The target was ribosome-binding factor A from Thermoprotei.

Target sequence: MEKGILLNKLTRAEEALRKVVVPGYNIDVISSGIVSKLRISNDGRKLAVYLNFSSKEPACLFRRFISDTVWSTIAENIRDTLVNISLFDEVLVLDDSSESLLIQLE

Starting minibinder sequence: NLLKKLRKLAKKSLEIIGVLLKNGLPAKIRFYDDNNDIEIEVDEEGVVSIKINGRTLEVPTESPEEALEIIEEALELVEEIIEEN

Backbone model:
Amino acid sequence: MEKGILLNKLTRAEEALRKVVVPGYNIDVISSGIVSKLRISNDGRKLAVYLNFSSKEPACLFRRFISDTVWSTIAENIRDTLVNISLFDEVLVLDDSSESLLIQLE
Amino acid sequence: NLLKKLRKLAKKSLEIIGVLLKNGLPAKIRFYDDNNDIEIEVDEEGVVSIKINGRTLEVPTESPEEALEIIEEALELVEEIIEEN
Repeated sequence: MEKGILLNKLTRAEEALRKVVVPGYNIDVISSGIVSKLRISNDGRKLAVYLNFSSKEPACLFRRFISDTVWSTIAENIRDTLVNISLFDEVLVLDDSSESLLIQLE
Repeated sequence: NLLKKLRKLAKKSLEIIGVLLKNGLPAKIRFYDDNNDIEIEVDEEGVVSIKINGRTLEVPTESPEEALEIIEEALELVEEIIEEN
């Protein structure tokens, strides 16, 4: 696989995530700073999305007002959106600071 | 002006980065002005990280040649970002 395709897939994933809104706040998950990192696998088939769920970053004050239930919804909406664009075989949603899987936010 | 500096530095930076990577050394370049803070890094494991105004895109690579290819594309992406800002 040409490696240039990997960066293109990441930018397309980011564009799709700009359509995913934080419930109740009318701001997308990229602009809000909730999504901190996107990592693609070497074969381009897997995407890891990292969230500022437990982050100490001061730039995202929104997390103080986001309940655990809303975080679960955000993680599911991210996964569903990225599955629907049909670029990846697997999408993982993780907490950036702990690198723990967040697909089932507890 | 940052775009002009980026274009000038990109050609020279790629030559320098290529030498560093072929010698097993990490490489990092950073571009910033009042509106942008962008960093491109290749670590010792060959992972290319593009940090764009607070968010990070990561691409693994398996050789210096692959890393240079990703860095070239990242520089094109950076040019587009700077032109929009």

All structures and binding effects described here were computed with a model, and none was measured.

## Pro60Glu and Glu73Asp

Binding with Pro60Glu and Glu73Asp was predicted to improve. In the binder's fourth strand, Pro60 had rested against target Ile40, Ser41 and Asn42. Glu60 contacted Arg39 and Ser41 and formed a backbone hydrogen bond with Ile40, plausibly because it has the amide hydrogen that proline lacks. In the second helix, Asp73 kept its predecessor's contact with target Gly4 and added a hydrogen bond to that residue's backbone. Either could have contributed, and the variant became the working design.

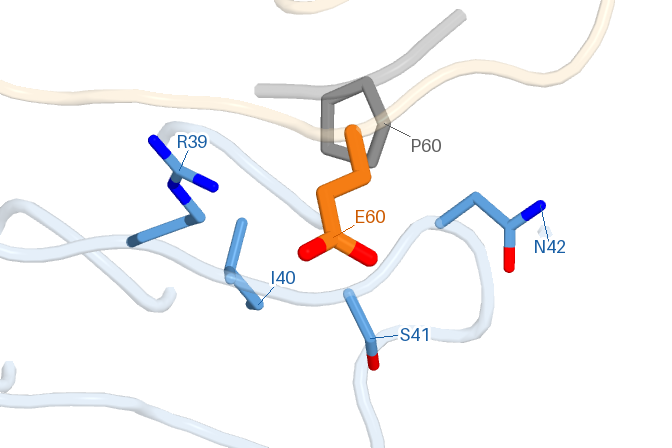
Pro60Glu beside target Arg39, Ile40, Ser41 and Asn42, with the old side chain gray, the new one orange and target residues blue. Only one of the repeated predictions is pictured each time, with dashes for its possible hydrogen bonds; the text counts only contacts that most of the models share.

## Leu57Val and Ala74Leu

Grafting Leu57Val and Ala74Leu onto the working design greatly loosened its predicted grip. Leu57, in the fourth strand, had lain against target Leu10 and Leu38, while Ala74, in the second helix, only grazed target Leu7. The variant could not be reliably placed on the target and was discarded. Valine may have been too short, or leucine too bulky.

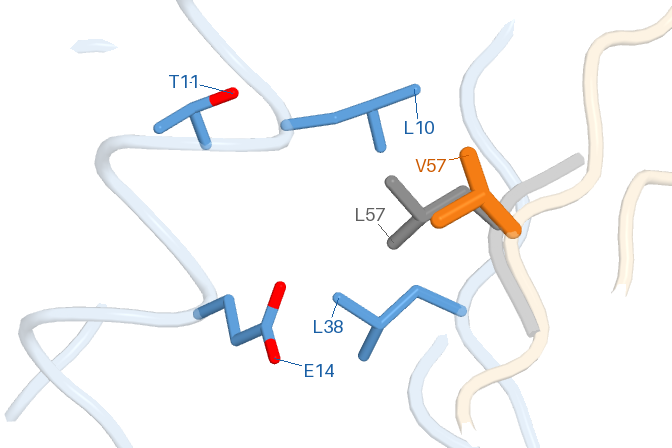
Leu57Val with target Leu10, Thr11, Glu14 and Leu38.

## Glu66Asn and Asp73Asn

The Glu66Asn/Asp73Asn variant's predicted affinity was roughly maintained. Binder position 66, in the second helix, lost a marginal contact with target Asn42. Asn73 still touched target Gly4 but no longer hydrogen-bonded to it, while binder Glu60 gained a salt bridge with target Arg39. Neither removed charge appeared essential, and the working design stood.

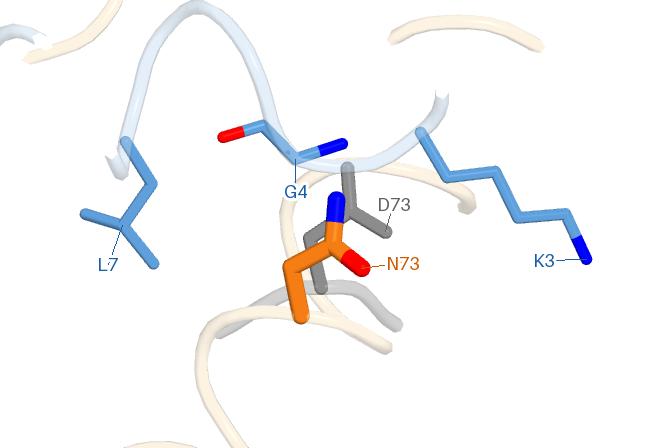
Asp73Asn with target Lys3, Gly4 and Leu7.

## Glu58Gln and Val59Thr

Against the working design, Glu58Gln with Val59Thr was predicted to give a far poorer binder. In the fourth strand, Glu58 had formed salt bridges with target Lys37 and Arg39 and backbone hydrogen bonds with Leu38 and Ile40. Val59 had nestled against target Leu6 and Ile40. No dependable complex emerged, and the variant was dropped. Losing the charge or placing a hydroxyl among hydrophobic residues could each explain this.

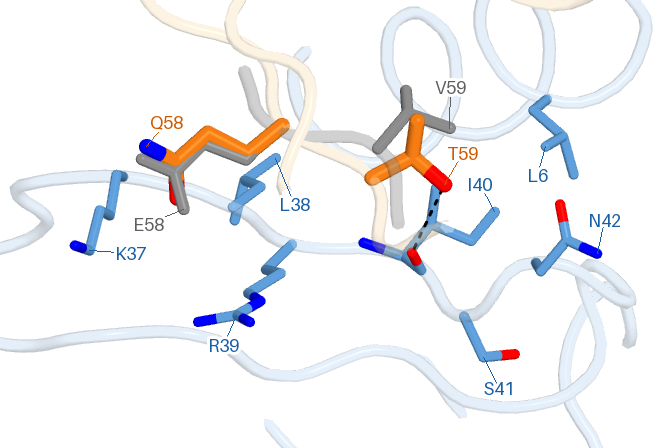
Glu58Gln and Val59Thr with target Leu6 and the stretch from Lys37 to Asn42.

## Ile50Gln, Glu60Pro and Ala74Gly

With Ile50Gln, Glu60Pro and Ala74Gly, predicted binding worsened sharply. Ile50, in the third strand, had given target Leu7 a nonpolar partner, and Glu60 had bonded to the backbone of target Ile40. Glutamine is polar, proline cannot donate a hydrogen bond, and glycine tends to weaken helices. The binding mode was uncertain and the causes inseparable, and none of the substitutions was kept.

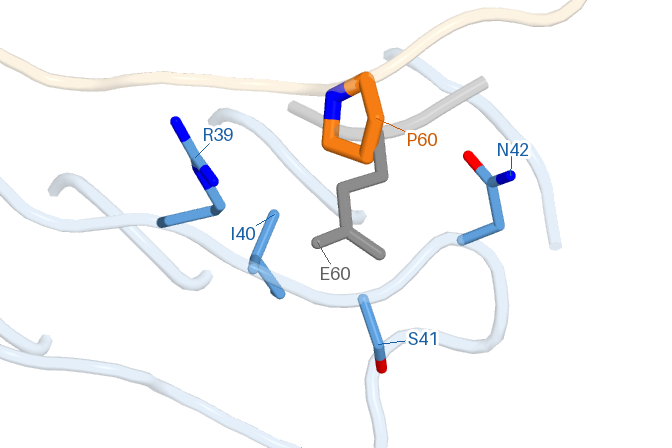
Glu60Pro with target Arg39, Ile40, Ser41 and Asn42.

## Asp73Glu and Ala74Val

Introducing Asp73Glu and Ala74Val loosened the modelled grip considerably. Glu73 retained the hydrogen bond to target Gly4, with its packing shifted to Lys3, and Val74 met target Leu7 more fully than alanine had. These contacts did not explain the loss, although β-branched valine is generally less suited to a helix. The pair was rejected.

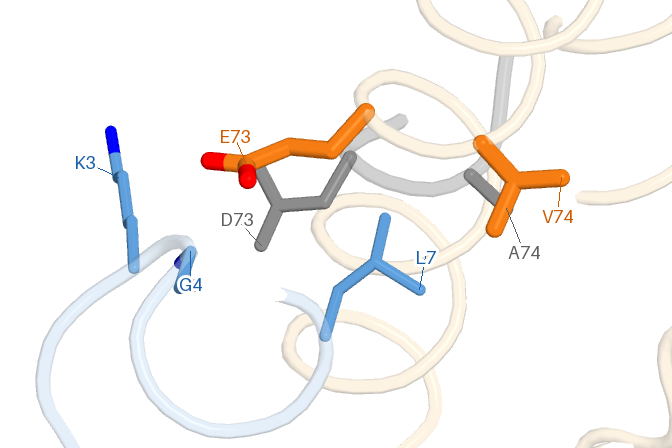
Asp73Glu and Ala74Val with target Lys3, Gly4 and Leu7.

## Glu60Leu and Glu62His

The computed affinity of the Glu60Leu/Glu62His variant decreased. Leu60 still touched target Arg39, but the backbone hydrogen bond with Ile40 gave way to one with Asn42. In the adjoining binder loop, His62 stayed against target Asn42 without the hydrogen bond Glu62 had made. Hydrogen bonds gained elsewhere apparently did not compensate, and both glutamates were retained.

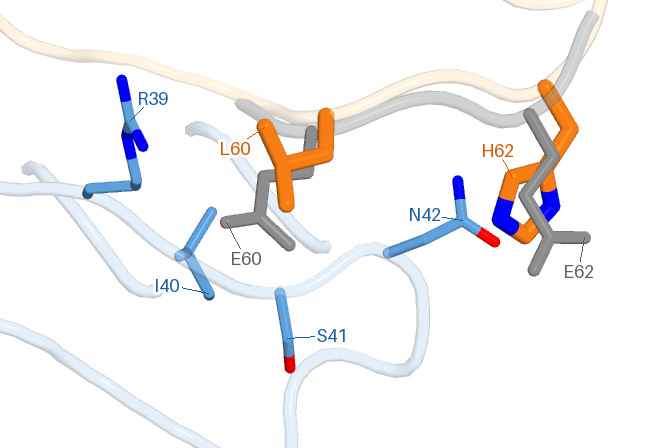
Glu60Leu and Glu62His with target Arg39, Ile40, Ser41 and Asn42.

## Leu57Trp and Ile81Val

Relative to the working design, Leu57Trp with Ile81Val was predicted to make a better binder. Trp57 kept leucine's contacts with target Leu10 and Leu38 and extended to Leu7 and Thr11, spanning a largely hydrophobic patch between the target's helix and strand. Binder Glu60 also gained a salt bridge with target Arg39. Position 81, in the second helix, had no consistent target contact in either form, so the indole was the likelier cause, though it was not tested alone. Both substitutions were carried forward.

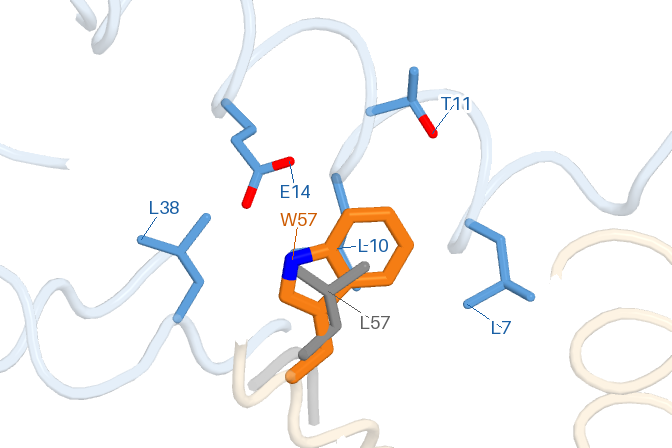
Leu57Trp with target Leu7, Leu10, Thr11, Glu14 and Leu38.

## Arg55Trp and Glu80Phe

Binding with Arg55Trp and Glu80Phe was predicted to worsen. Arg55, in the fourth strand, had formed a salt bridge with target Glu14. Trp55 hydrogen-bonded to Glu14 and spread across target Ile30 and Val35 to Leu38, while position 80, in the second helix, remained out of contact. The broader footprint may not have repaid the lost charge pair, and the variant was set aside.

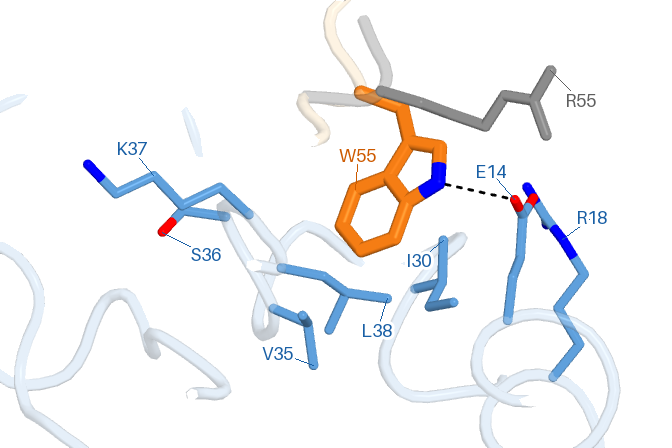
Arg55Trp with target Glu14, Arg18, Ile30 and Val35 to Leu38.

## Arg55Lys and Asp73Glu

Adding Arg55Lys and Asp73Glu left the predicted grip essentially unchanged. Lys55 preserved the salt bridge with target Glu14 without arginine's close approach to the like-charged target Arg18. Glu73 kept the hydrogen bond to target Gly4 and leaned toward Lys3. Neither was adopted, but the tolerance of Glu73 here implicated Ala74Val in the earlier loss with Asp73Glu.

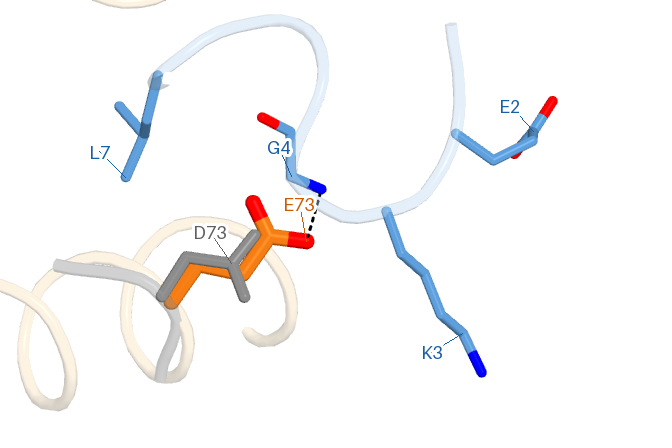
Asp73Glu with target Glu2, Lys3, Gly4 and Leu7.

## Thr56Lys and Glu60Asn

The Thr56Lys/Glu60Asn variant's expected affinity decreased. In the fourth strand, Lys56 kept threonine's contact with target Lys37 and backbone hydrogen bond with Leu38, but set like charges side by side. Asn60 held only the backbone bond to target Ile40, giving up the Arg39 salt bridge and the contacts with Ser41 and Asn42. Both probably suited this basic strand less well, and neither was kept.

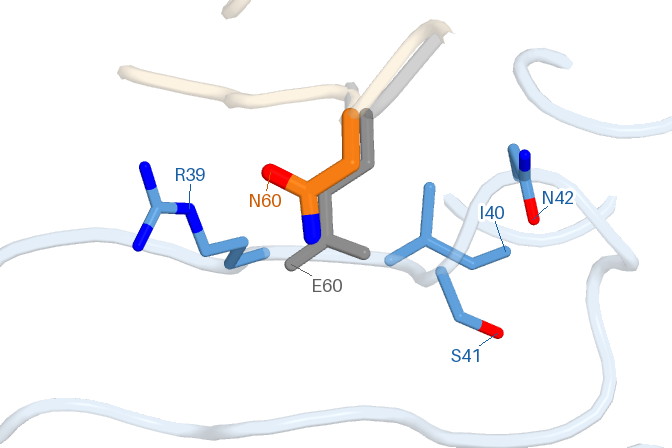
Glu60Asn with target Arg39, Ile40, Ser41 and Asn42.

## Lys22Pro and Trp57Ile

Compared with the working design, Lys22Pro with Trp57Ile was predicted to leave a much poorer binder. Lys22 had no regular contact with the target, but proline there could disrupt the binder's first helix. Isoleucine, for its part, was unlikely to cover the patch that Trp57 had occupied. The model found no convincing placement, and the variant was abandoned.

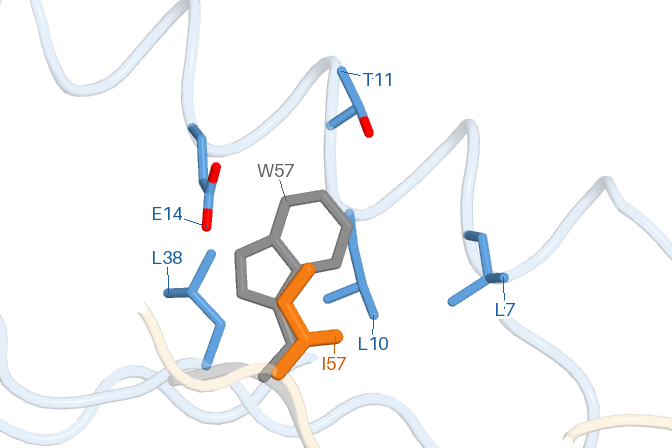
Trp57Ile with target Leu7, Leu10, Thr11, Glu14 and Leu38.

## Trp57Val, Glu76Thr and Glu80Trp

With Trp57Val, Glu76Thr and Glu80Trp, modelled binding worsened greatly. In the second helix, Glu76 had only brushed target Lys3 and Glu80 had no lasting contact, so suspicion fell on the loss of tryptophan from target Leu7, Leu10, Thr11 and Leu38. As in the earlier variants with a β-branched residue at 57, no reliable complex was obtained. The working design was retained.

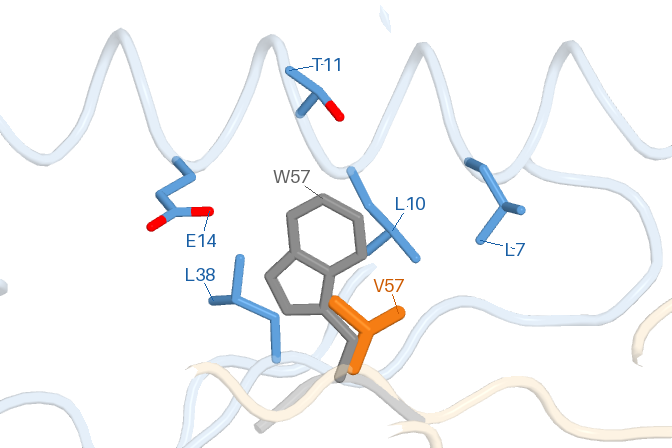
Trp57Val with target Leu7, Leu10, Thr11, Glu14 and Leu38.

## Arg55Lys, Thr56Tyr and Glu80Gln

Grafting on Arg55Lys, Thr56Tyr and Glu80Gln improved the predicted grip. Lys55 again paired with target Glu14 while avoiding Arg18. Tyr56 kept the backbone bond with target Leu38 and lay against Lys37, whose long side chain can suit an aromatic ring, and Gln80 made no stable contact. Elsewhere, binder Trp57 gained a hydrogen bond to target Glu14, and binder Glu72 a salt bridge with target Lys3. No single substitution could be credited, and all three entered the working design.

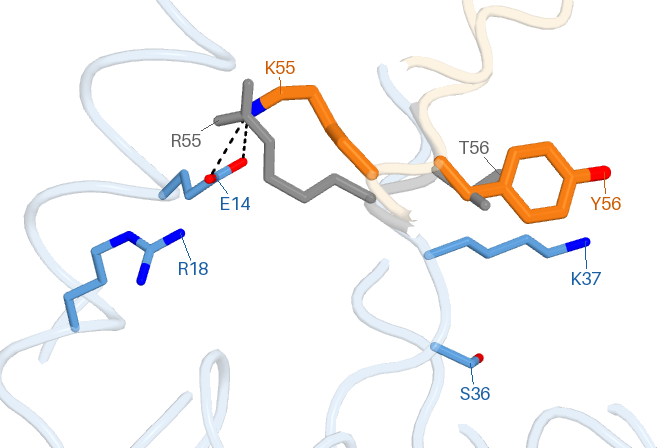
Thr56Tyr and Arg55Lys with target Glu14, Arg18, Ser36 and Lys37.

## Val47Gln, Ile50Phe and Glu66Lys

The Val47Gln/Ile50Phe/Glu66Lys variant's predicted affinity fell steeply. In the third strand, Gln47 largely lost valine's contact with target Arg39, while Phe50 still met Leu7. Position 66 remained marginal to target Asn42. The binder also lost contacts from Trp57 to target Glu14, Val59 to Leu6 and Glu62 to Asn42, suggesting a shifted fit, perhaps around the larger ring. The variant was not pursued.

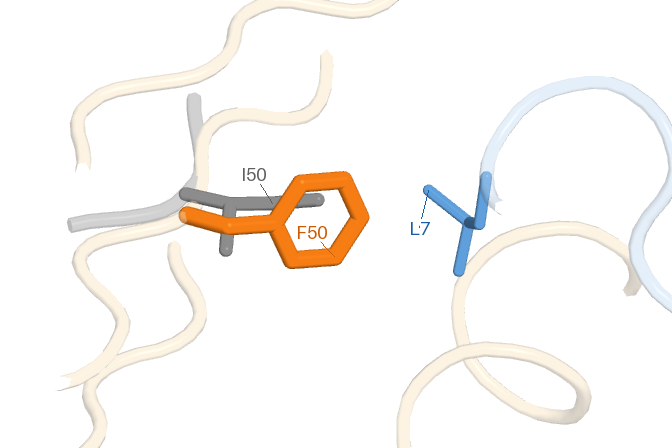
Ile50Phe with target Leu7.

## Tyr56Phe, Glu58Lys and Glu69Ala

Against the working design, Tyr56Phe, Glu58Lys and Glu69Ala together were predicted to yield a far poorer binder. Phe56 lacked only a hydroxyl, and Glu69, in the second helix, had scarcely reached target Met1. Lys58, however, reversed the charge that had paired with target Lys37 and Arg39, making repulsion the most plausible explanation. The complex could not be modelled with confidence, and the variant was discarded.

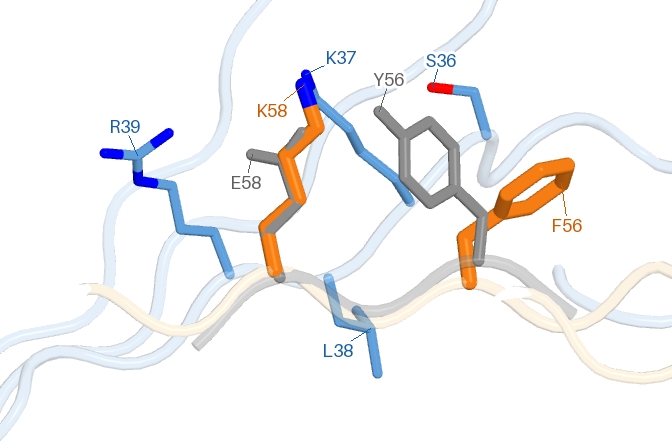
Glu58Lys and Tyr56Phe, laid onto the earlier design's pose, with target Ser36, Lys37, Leu38 and Arg39.

## Tyr56Phe and Ala74Glu

Binding with Tyr56Phe and Ala74Glu was computed to worsen greatly. Phe56 reproduced tyrosine's contacts with target Lys37 and Leu38, whereas Glu74 pressed a charged side chain against hydrophobic target Leu7. Binder Ile50 lost contact with that leucine, and the salt bridges to target Glu14 and Lys3 disappeared. Position 74 seemed the likelier source, and neither substitution was kept.

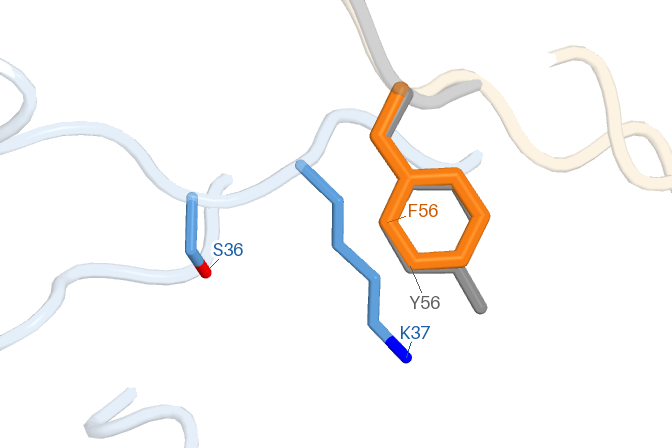
Tyr56Phe with target Ser36 and Lys37.

## Tyr56Trp and Trp57Ile

Placing Tyr56Trp and Trp57Ile in the working design severely loosened its expected grip. Tyr56 had faced target Lys37, and Trp57 had covered the hydrophobic patch while hydrogen-bonding to target Glu14. Because neighboring strand residues point in opposite directions, a tryptophan at 56 probably could not stand in for the one removed. No trustworthy binding mode was found, and the variant was rejected.

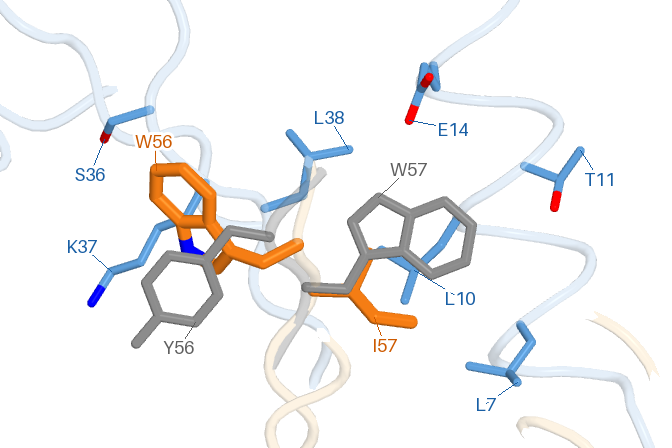
Trp57Ile and Tyr56Trp, laid onto the earlier design's pose, with target Leu7, Leu10, Thr11, Glu14 and Ser36 to Leu38.

## The final design and the target's preferences

The best design carried Arg55Lys, Thr56Tyr, Leu57Trp, Pro60Glu, Glu73Asp, Glu80Gln and Ile81Val. It was predicted to bind far better than the starting design, through a confidently modelled interface.

Final sequence: NLLKKLRKLAKKSLEIIGVLLKNGLPAKIRFYDDNNDIEIEVDEEGVVSIKINGKYWEVETESPEEALEIIEDALELVEQVIEEN

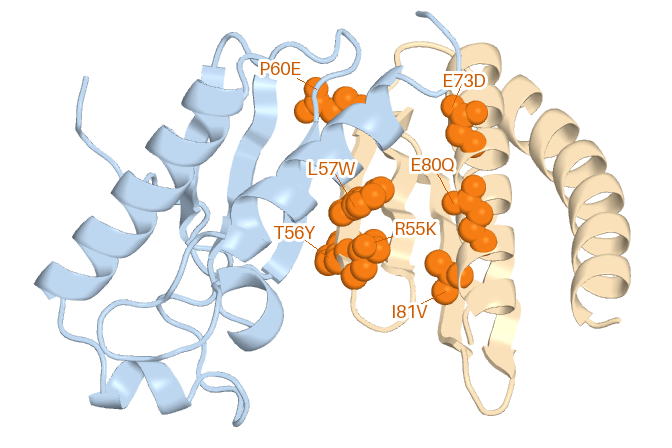
The final complex, with the target pale blue, the binder pale orange and side chains that differ from the start as orange spheres.

The predictions favored a binder whose fourth strand paired, backbone to backbone, with target Leu38 and Ile40. Along that strand, they favored glutamates at 58 and 60 facing the target's basic Lys37 and Arg39, a positive residue at 55 for target Glu14, and tyrosine at 56. The hydrophobic surface of target Leu6, Leu7, Leu10, Leu38 and Ile40 was best served by tryptophan at binder position 57, supported by aliphatic residues at 50, 59 and 70. At the periphery, binder Glu62 and Asp73 hydrogen-bonded to target Asn42 and Gly4, although position 73 also tolerated asparagine or glutamate.

Since substitutions were always made in combination, the features to avoid were inferred from recurring patterns. The predictions disfavored valine or isoleucine at binder position 57, loss of the negative charge at 58 or 60, and replacement of Ile50. They also favored leaving Ala74 in place beside target Leu7, as every variant that changed it, whether to a larger, smaller or charged residue, was predicted to bind far worse.